Researcher: The target is a ribosomal protein S18 acetylase RimI-like enzyme from Bacillales.

Target sequence: MIKKIDISINKNAENILEIQIPAYKVEAEIIGSYDIPPLKDTIDTLKQCGETFFGYYLNEELCGAISIKVEDDEVDIHRLIVHPNYFRKGLAQKLLNFIVSKFEIETIKVATGSKNAPAVSFYKKNGFQNIKEVTVNEQLSLTFFEKKL

Starting minibinder: MKVNIEELKDKDVSEIAILKSDKKKFFVLLVFYREKGKKPIEMQSQRIEDEEEVRRLVNEIKKLHPNAEVYLYDLEKGDYDEYKKFEPR

Backbone model:
């Protein structure tokens, strides 16, 4: 079940952080660096991020989340989070499909770590095109994807 | 290595995930368990380069928790929804 999450509520931000940290610790090990922005979030930074959150729930347990910003006919995906215990259940695909079906959009954008091969593969199989790559620092590059609808 | 076999003796281990990078030649082991009335807990290893060490760790955990399911994820070929059941030797 996918529900909108009011990120301004402390408990909701806590629940998001509880899935975000484990998910990005896996990514950090994959890319070889723990110095990545999602591991630096706190309850307060989540409450102030200005993003709209939707969560995937199983038996009242938050298992995954997607966060976006909407600007005109464009949706910018800021986070796509799946708790590692729920990897094999297609949650990332379900969350993406939900965003596509809920909004009348011409373009979806997302950026992900260039060395995060599972995420890069996921966006490519969903028809996103690699637009550019940006070096953030010596250990982190981002690949920017777009999908036109 | 952050995986502690002794610590897992009294846990309800349900799943073991082996993340494999053929290109970069390493493994990461994730062990999932629940404590009564709590959310799932993940025990995550650092990178392991030796496949035989991964097999030994998984086999030791399976001896303690025979019903735990073991999955292998290929980090270069798919997302986390493309997995295989791991068959120990």
């Amino acid at each position: 079940m996918i529900k909108k999450i009011d990120i301004s509520i402390n408990k909701n931000a806590e629940n998001i952080l509880e899935i975000q940290i484990p998910a990005y610790k896996v990514e950090a090990e994959i890319i070889g660096s723990y110095d990545i922005p999602p591991l630096k979030d706190t309850i307060d930074t989540l409450k102030q991020c200005g993003e709209t959150f939707f969560g995937y729930y199983l038996n009242e347990e938050l298992c995954g989340a997607i966060s976006i910003k909407v600007e005109d006919d464009e949706v910018d995906i800021h986070r796509l989070i799946v708790h590692p215990n729920y990897f094999r259940k297609g949650l990332a695909q379900k969350l993406l499909n939900f965003i596509v079906s809920k909004f009348e959009i011409e373009t979806i954008k997302v950026a992900t770590g260039s060395k995060n091969a599972p995420a890069v593969s996921f966006y490519k199989k969903n028809g996103f095109q690699n637009i550019k790559e940006v070096t953030v620092n010596e250990q982190l590059s981002l690949t920017f994807f777009e999908k036109k609808l | 290595m952050k995986v502690n076999i002794e610590e897992l003796k009294d846990k309800d281990v349900s799943e073991i995930a082996i993340l494999k990078s053929d290109k970069k030649k390493f493994f990461v082991l994730l062990v999932f368990y629940r404590e009564k009335g709590k959310k799932p807990i993940e025990m995550q290893s650092q990178r392991i380069e030796d496949e035989e060490e991964v097999r030994r760790l998984v086999n030791e955990i399976k001896k303690l928790h025979p019903n735990a399911e073991v999955y292998l994820y290929d980090l270069e070929k798919g997302d986390y929804d493309e997995y295989k059941k791991f068959e120990p030797r």

Modeller: All structures and binding outcomes here are computed predictions, not measurements.

Researcher: Is E42N an upgrade for the binder?

Modeller: No, it is a predicted downgrade. Binder Glu42, on strand 3, rests against target Pro84, and with asparagine the complex has no reliable pose. The shorter, neutral side chain may fail to maintain that contact. The starting design remains the parent sequence.

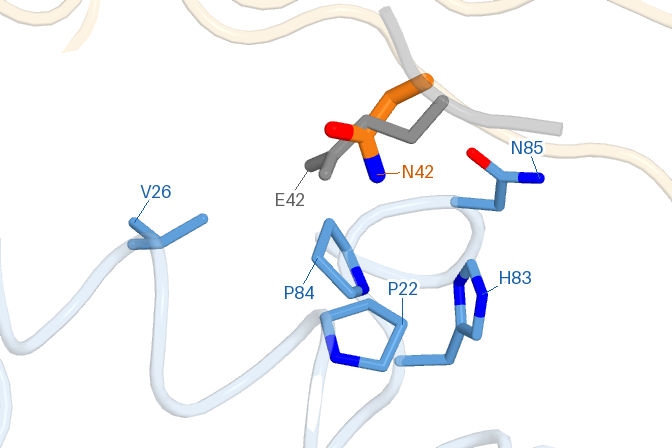
E42N near target Pro22, Val26, His83, Pro84 and Asn85, with the old side chain gray, the new one orange and target residues blue. Here and below, any dashes link polar atoms that lie close in one sampled model; the discussion ignores those that don't recur across predictions.

Researcher: Does E15F+E69D hurt binding?

Modeller: Yes, predicted binding suffers badly. Binder Glu15, on strand 1, forms a salt bridge with target Arg88, while binder Glu69, on strand 4, has no consistent target partner. The mutant cannot be placed with confidence. Losing the charge pair is a plausible cause, but the two changes cannot be separated.

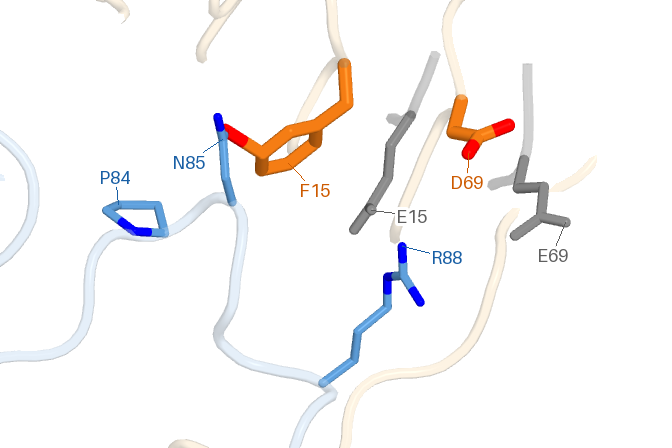
E15F+E69D, with target Pro84, Asn85 and Arg88.

Researcher: Is the F32Q mutant worse at binding than the parent sequence?

Modeller: Yes, it is predicted to be far worse. Binder Phe32, on strand 2, lies against Pro84 and Asn85 in a target loop. Glutamine leaves the docking uncertain, perhaps because a flexible polar amide is a poor substitute for a nonpolar surface against proline.

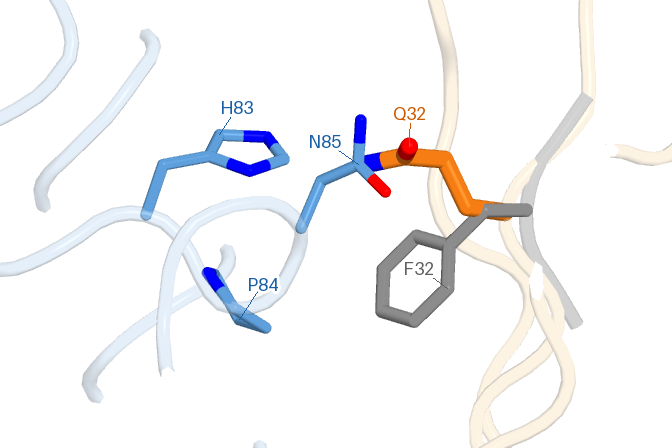
F32Q laid onto the parent's pose, beside target His83, Pro84 and Asn85.

Researcher: Would F32L make a stronger or a weaker candidate?

Modeller: Weaker, the prediction suggests, though the drop is smaller than with glutamine. Again no dependable pose emerges. Leucine keeps the nonpolar character but may cover target Pro84 and Asn85 less well than the ring does in this parent sequence.

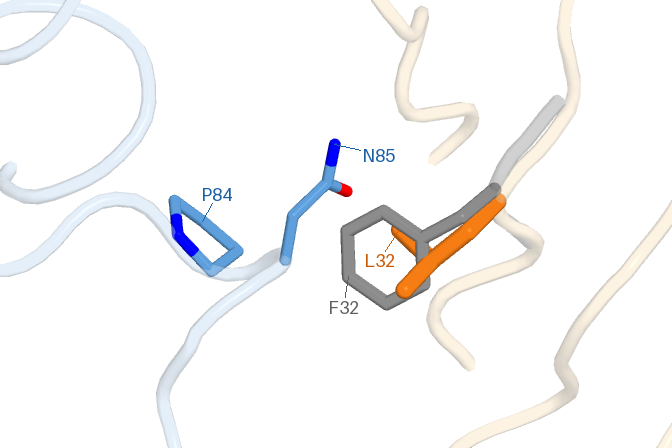
F32L, with target Pro84 and Asn85.

Researcher: Is the Y71G version a better binder than the parent sequence?

Modeller: No, it is modelled as a much poorer one. Binder Tyr71, on strand 4, leans on target Arg88, and the mutant has no trustworthy placement. Glycine removes that packing surface and may also loosen the strand, since its flexible backbone generally suits sheets poorly.

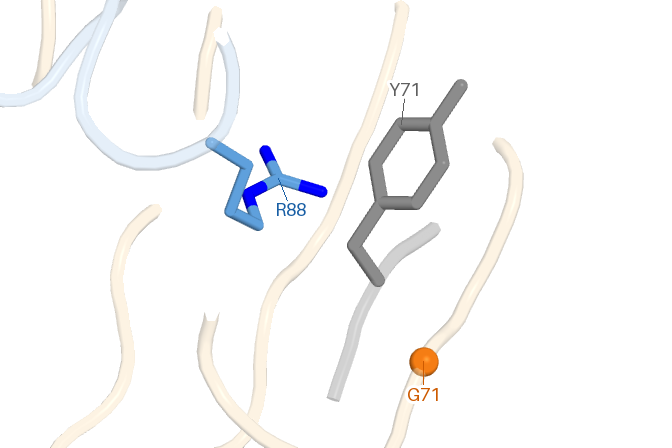
Y71G, with target Arg88.

Researcher: Is D79F an upgrade?

Modeller: Yes, a large predicted upgrade. Asp79, in a binder loop, touches target Phe122 and forms a salt bridge with target Lys125. Phenylalanine gives up that charge pair but nestles among target Leu80, Ala92, Ala119 and Phe122, and its backbone hydrogen-bonds to that of target Pro118. This nonpolar pocket probably suits a ring much better than a carboxylate, which is costly to bury.

Elsewhere, binder Tyr73 gains a hydrogen bond to target Arg88, and the backbone of binder Glu76 gains one to target Ser121, while binder Arg34 loses its links to target Glu61 and Tyr86. D79F is carried forward.

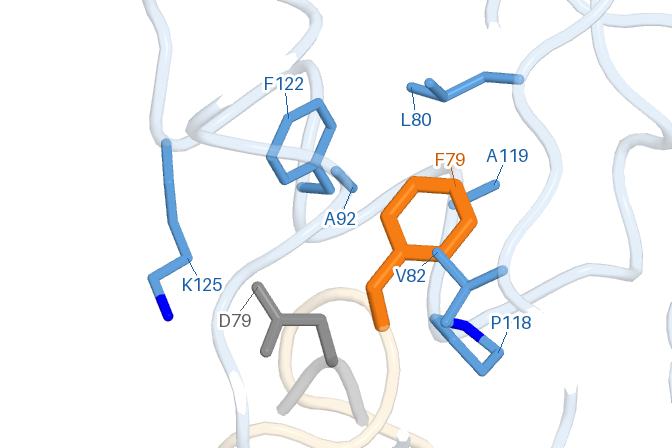
D79F, with target Leu80, Val82, Ala92, Pro118, Ala119, Phe122 and Lys125.

Researcher: Does K77A hurt binding?

Modeller: No, it is predicted to help. Lys77, in the same binder loop, only grazes target Pro118 and Ser121, and alanine just brushes target Ser121 and Lys125. Binder Tyr80 gains contact with target Val26, while binder Glu76 loses its bond to target Ser121. Removing a positive charge near target Lys125 may ease repulsion, though the contacts do not settle this. K77A joins the parent sequence.

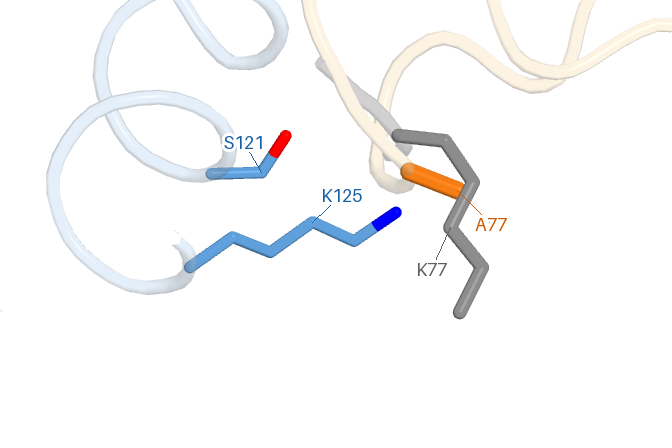
K77A, with target Ser121 and Lys125.

Researcher: Is the S45I mutant worse at binding than this parent sequence?

Modeller: No, its computed binding is better. Binder Ser45, on strand 3, hardly reaches target Glu29, whereas isoleucine sits against both Val26 and Glu29 on a target helix. Binder Met43 also picks up target Pro22, Val26 and Pro84, while binder Gln44 loses its packing and hydrogen bonds. Isoleucine favors strands and adds nonpolar surface, which probably improves the fit against the helix. S45I is kept.

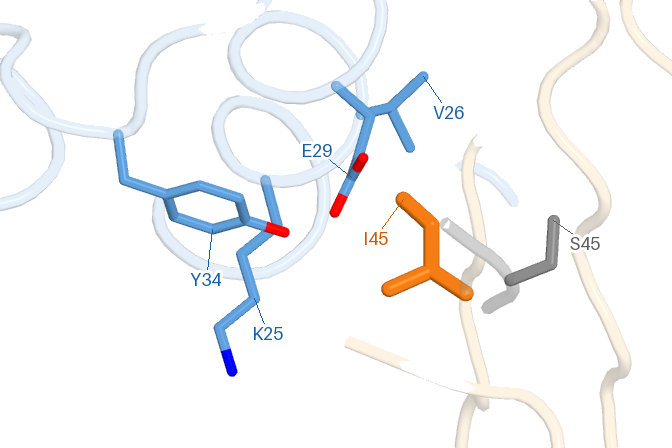
S45I, with target Lys25, Val26, Glu29 and Tyr34.

Researcher: Would L19Y give a stronger or a weaker candidate?

Modeller: Much weaker, by prediction, so it is dropped. Binder Leu19, on strand 1, lightly touches target Val26 and Phe87, and tyrosine only skims target Phe87 and Arg88. Binder Leu30 and Phe79 gain contacts, but binder Val28, Tyr71 and Tyr73 lose their packing against target Glu29, Arg88 and Phe87, respectively. The larger side chain may push its neighbors out of place.

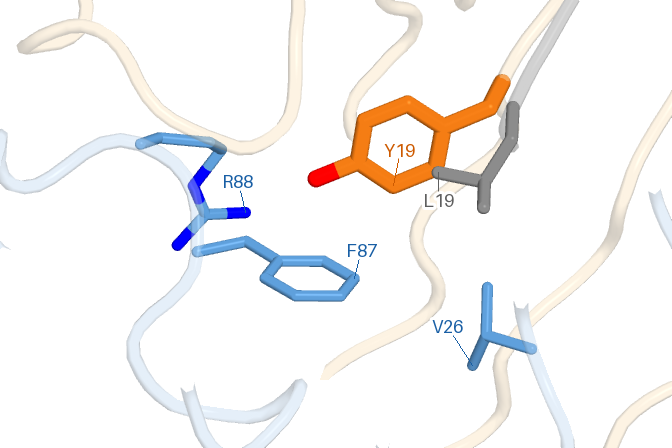
L19Y, with target Val26, Phe87 and Arg88.

Researcher: Is I41Y+Y80W a better binder than the parent sequence?

Modeller: No, it is expected to be poorer, and neither loop change is kept. Binder Ile41 sits at the fringe of target His83 and Asn85, and tyrosine there makes a backbone hydrogen bond to the latter. Binder Tyr80 lies against target Ile30, Phe87 and Pro118 and bonds backbone to backbone with target Arg88. Tryptophan retains all that and adds target Val26 and Val82.

However, binder Phe79 loses target Val82, and its loop loses backbone hydrogen bonds to target Ser121. The bigger ring may displace the loop, but either change could be responsible.

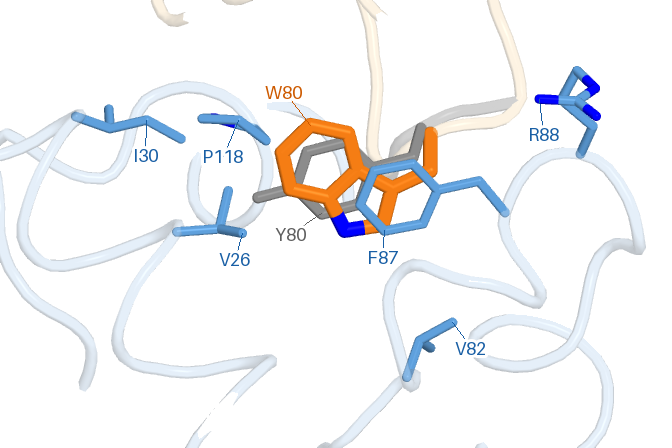
Y80W, with target Val26, Ile30, Val82, Phe87, Arg88 and Pro118.

Researcher: Is F32L+K63R an upgrade?

Modeller: Yes, a predicted upgrade, and both changes are carried forward. Binder Leu32 meets target Pro84 and Asn85 just as phenylalanine does, and binder position 63, on helix 2, has no lasting target contact with either side chain. Binder Ile41 gains packing against target His83, and binder Met43 against target Lys25. F32L alone is unfavorable in the starting design, so the gain could reflect the altered surroundings, K63R, or both.

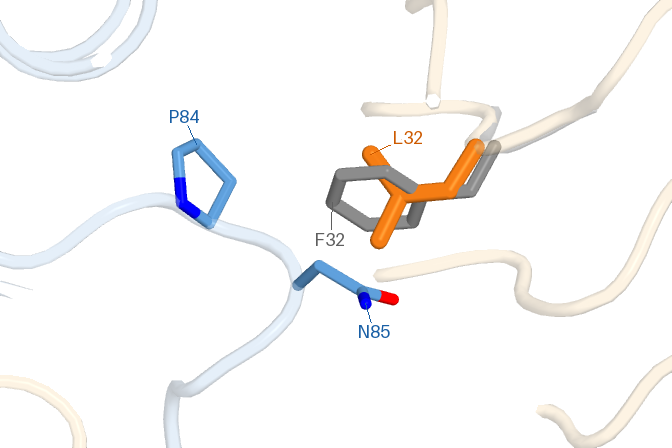
F32L, with target Pro84 and Asn85.

Researcher: Does L19F hurt binding?

Modeller: Yes, modelled binding falls, so leucine stays. Phenylalanine settles against target Phe87, which binder Leu19 only grazes, but binder Phe79 loses contact with target Leu80. Together with L19Y, this suggests that an aromatic ring here disturbs more valuable packing nearby, with or without a hydroxyl.

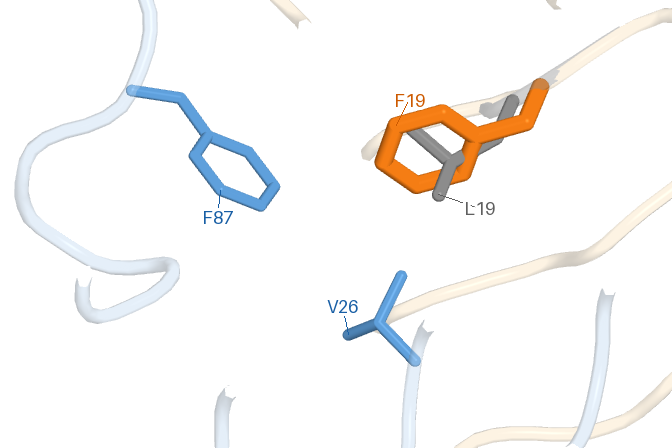
L19F, with target Val26 and Phe87.

Researcher: Is M43F+L75V worse at binding than the parent sequence?

Modeller: No, they are comparable in the predictions. Binder position 43, on strand 3, still covers target Pro22 and Lys25, and binder loop position 75 still meets target Ile30 and Pro118. Both replacements are nonpolar and seem to do the same job. A salt bridge appears between binder Glu82 and target Lys125 without a net benefit, and the parent sequence stands.

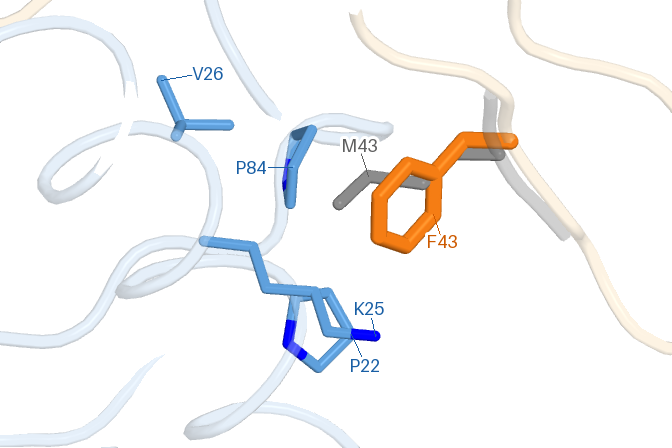
M43F, with target Pro22, Lys25, Val26 and Pro84.

Researcher: Would I18V be a stronger or a weaker candidate?

Modeller: Neither; it is predicted to be equivalent and is not adopted. Binder position 18, on strand 1, has no regular contact with the target in either form, so trimming a methyl group apparently matters little.

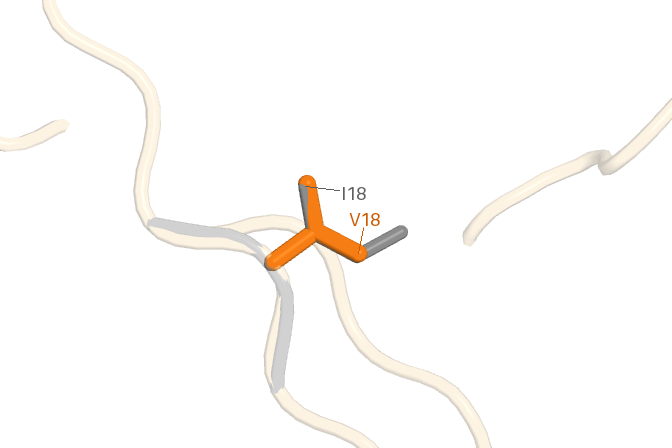
I18V, with no target residue close enough to draw.

Researcher: Is the L75K version a better binder than the parent sequence?

Modeller: No, it is computed to be poorer. Binder Leu75 spans target Ile30 and Pro118, whereas lysine only brushes target Ala117 and Pro118. Binder Gly78 also loses its backbone hydrogen bond to target Ser121, and new contacts from binder Leu19, Phe79 and Glu82 do not compensate. A charged side chain probably suits this nonpolar patch poorly, and leucine is retained.

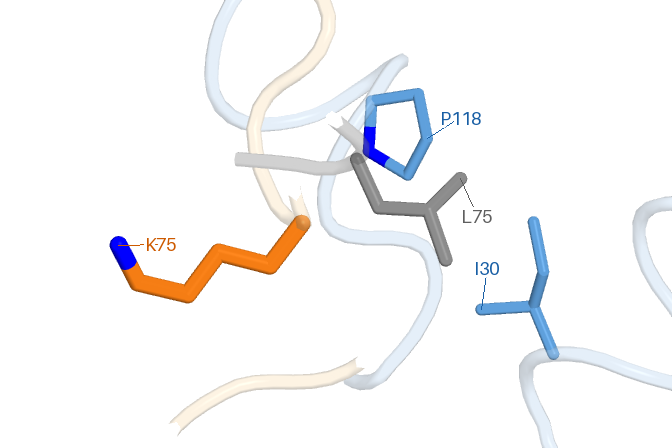
L75K, with target Ile30 and Pro118.

Researcher: Is D12E an upgrade?

Modeller: No, more of a predicted sidegrade, and it is left out. Binder position 12, on strand 1, keeps its negative charge and engages the target in neither form. The salt bridge from binder Glu82 to target Lys125 appears and binder Ile41 loses target His83, with little overall effect.

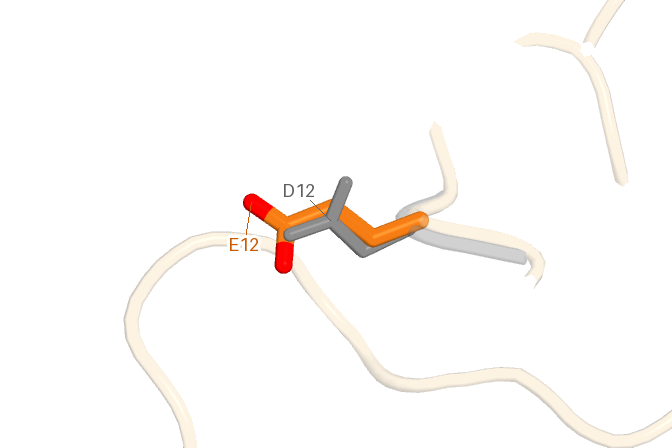
D12E, with no target residue close enough to draw.

Researcher: Does E42N hurt binding in the present parent sequence?

Modeller: No, predicted binding is essentially unchanged, and glutamate stays. Binder Glu42 no longer rests on target Pro84 as it does in the starting design, and asparagine finds no steady partner either. Binder Phe79 gains packing against target Pro118. The change is probably tolerated now because the interface has stopped relying on this position.

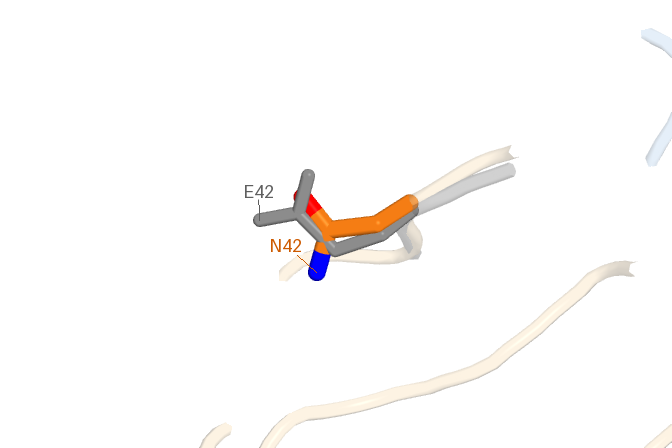
E42N, with no target residue close enough to draw.

Researcher: Is the V70A mutant worse at binding than the parent sequence?

Modeller: No, their modelled binding is comparable. Neither valine nor alanine at binder position 70, on strand 4, holds a contact with the target, which may explain the indifference. The change is not kept.

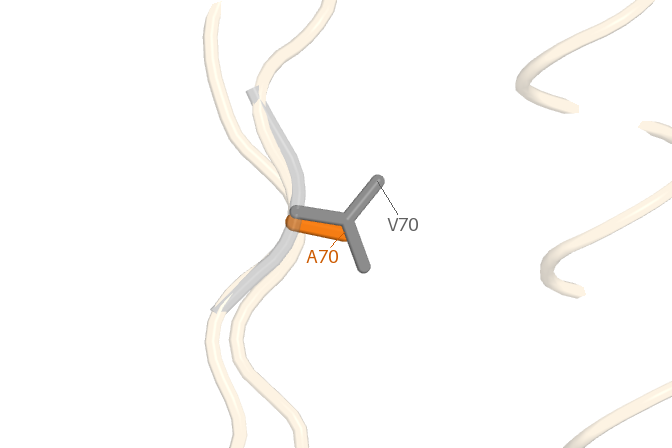
V70A, with no target residue close enough to draw.

Researcher: Which design is best overall?

Modeller: It is the one carrying F32L+S45I+K63R+K77A+D79F, which has a confidently modelled interface and is predicted to bind far better than the starting design.

Final sequence: MKVNIEELKDKDVSEIAILKSDKKKFFVLLVLYREKGKKPIEMQIQRIEDEEEVRRLVNEIKRLHPNAEVYLYDLEAGFYDEYKKFEPR

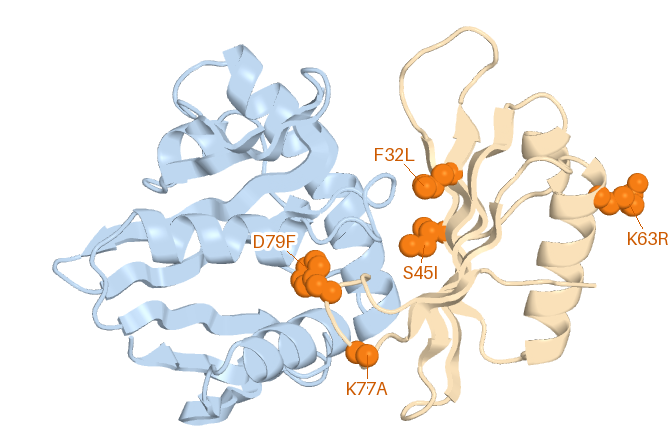
The final complex, with the target pale blue, the binder pale orange and side chains that differ from the start as orange spheres.

Researcher: What does this target want from a binder?

Modeller: The predictions favor nonpolar side chains fitted to the target's nonpolar patches. The largest gain comes from phenylalanine at binder position 79, which ends up among target Leu80, Val82, Ala92, Ala119 and Phe122. Nearby, they favor a small neutral residue at binder position 77 and a nonpolar one at 75, against target Ile30 and Pro118. Along the target helix bearing Pro22, Val26 and Glu29, they favor binder Ile45, with a nonpolar neighbor at 43. Target Pro84 and Asn85 appear to suit a hydrophobic residue at binder position 32, though the choice of leucine or phenylalanine may depend on the remaining sequence.

Around target Arg88, the favored design keeps the negative charge of binder Glu15, the rings of binder Tyr71 and Tyr73, and a backbone hydrogen bond from binder Tyr80. The predictions argue against aromatic rings at binder position 19, glutamine at 32, glycine at 71 and lysine at 75. Extra bulk appears worthwhile only where it preserves the packing of binder Phe79 and the contacts around target Arg88.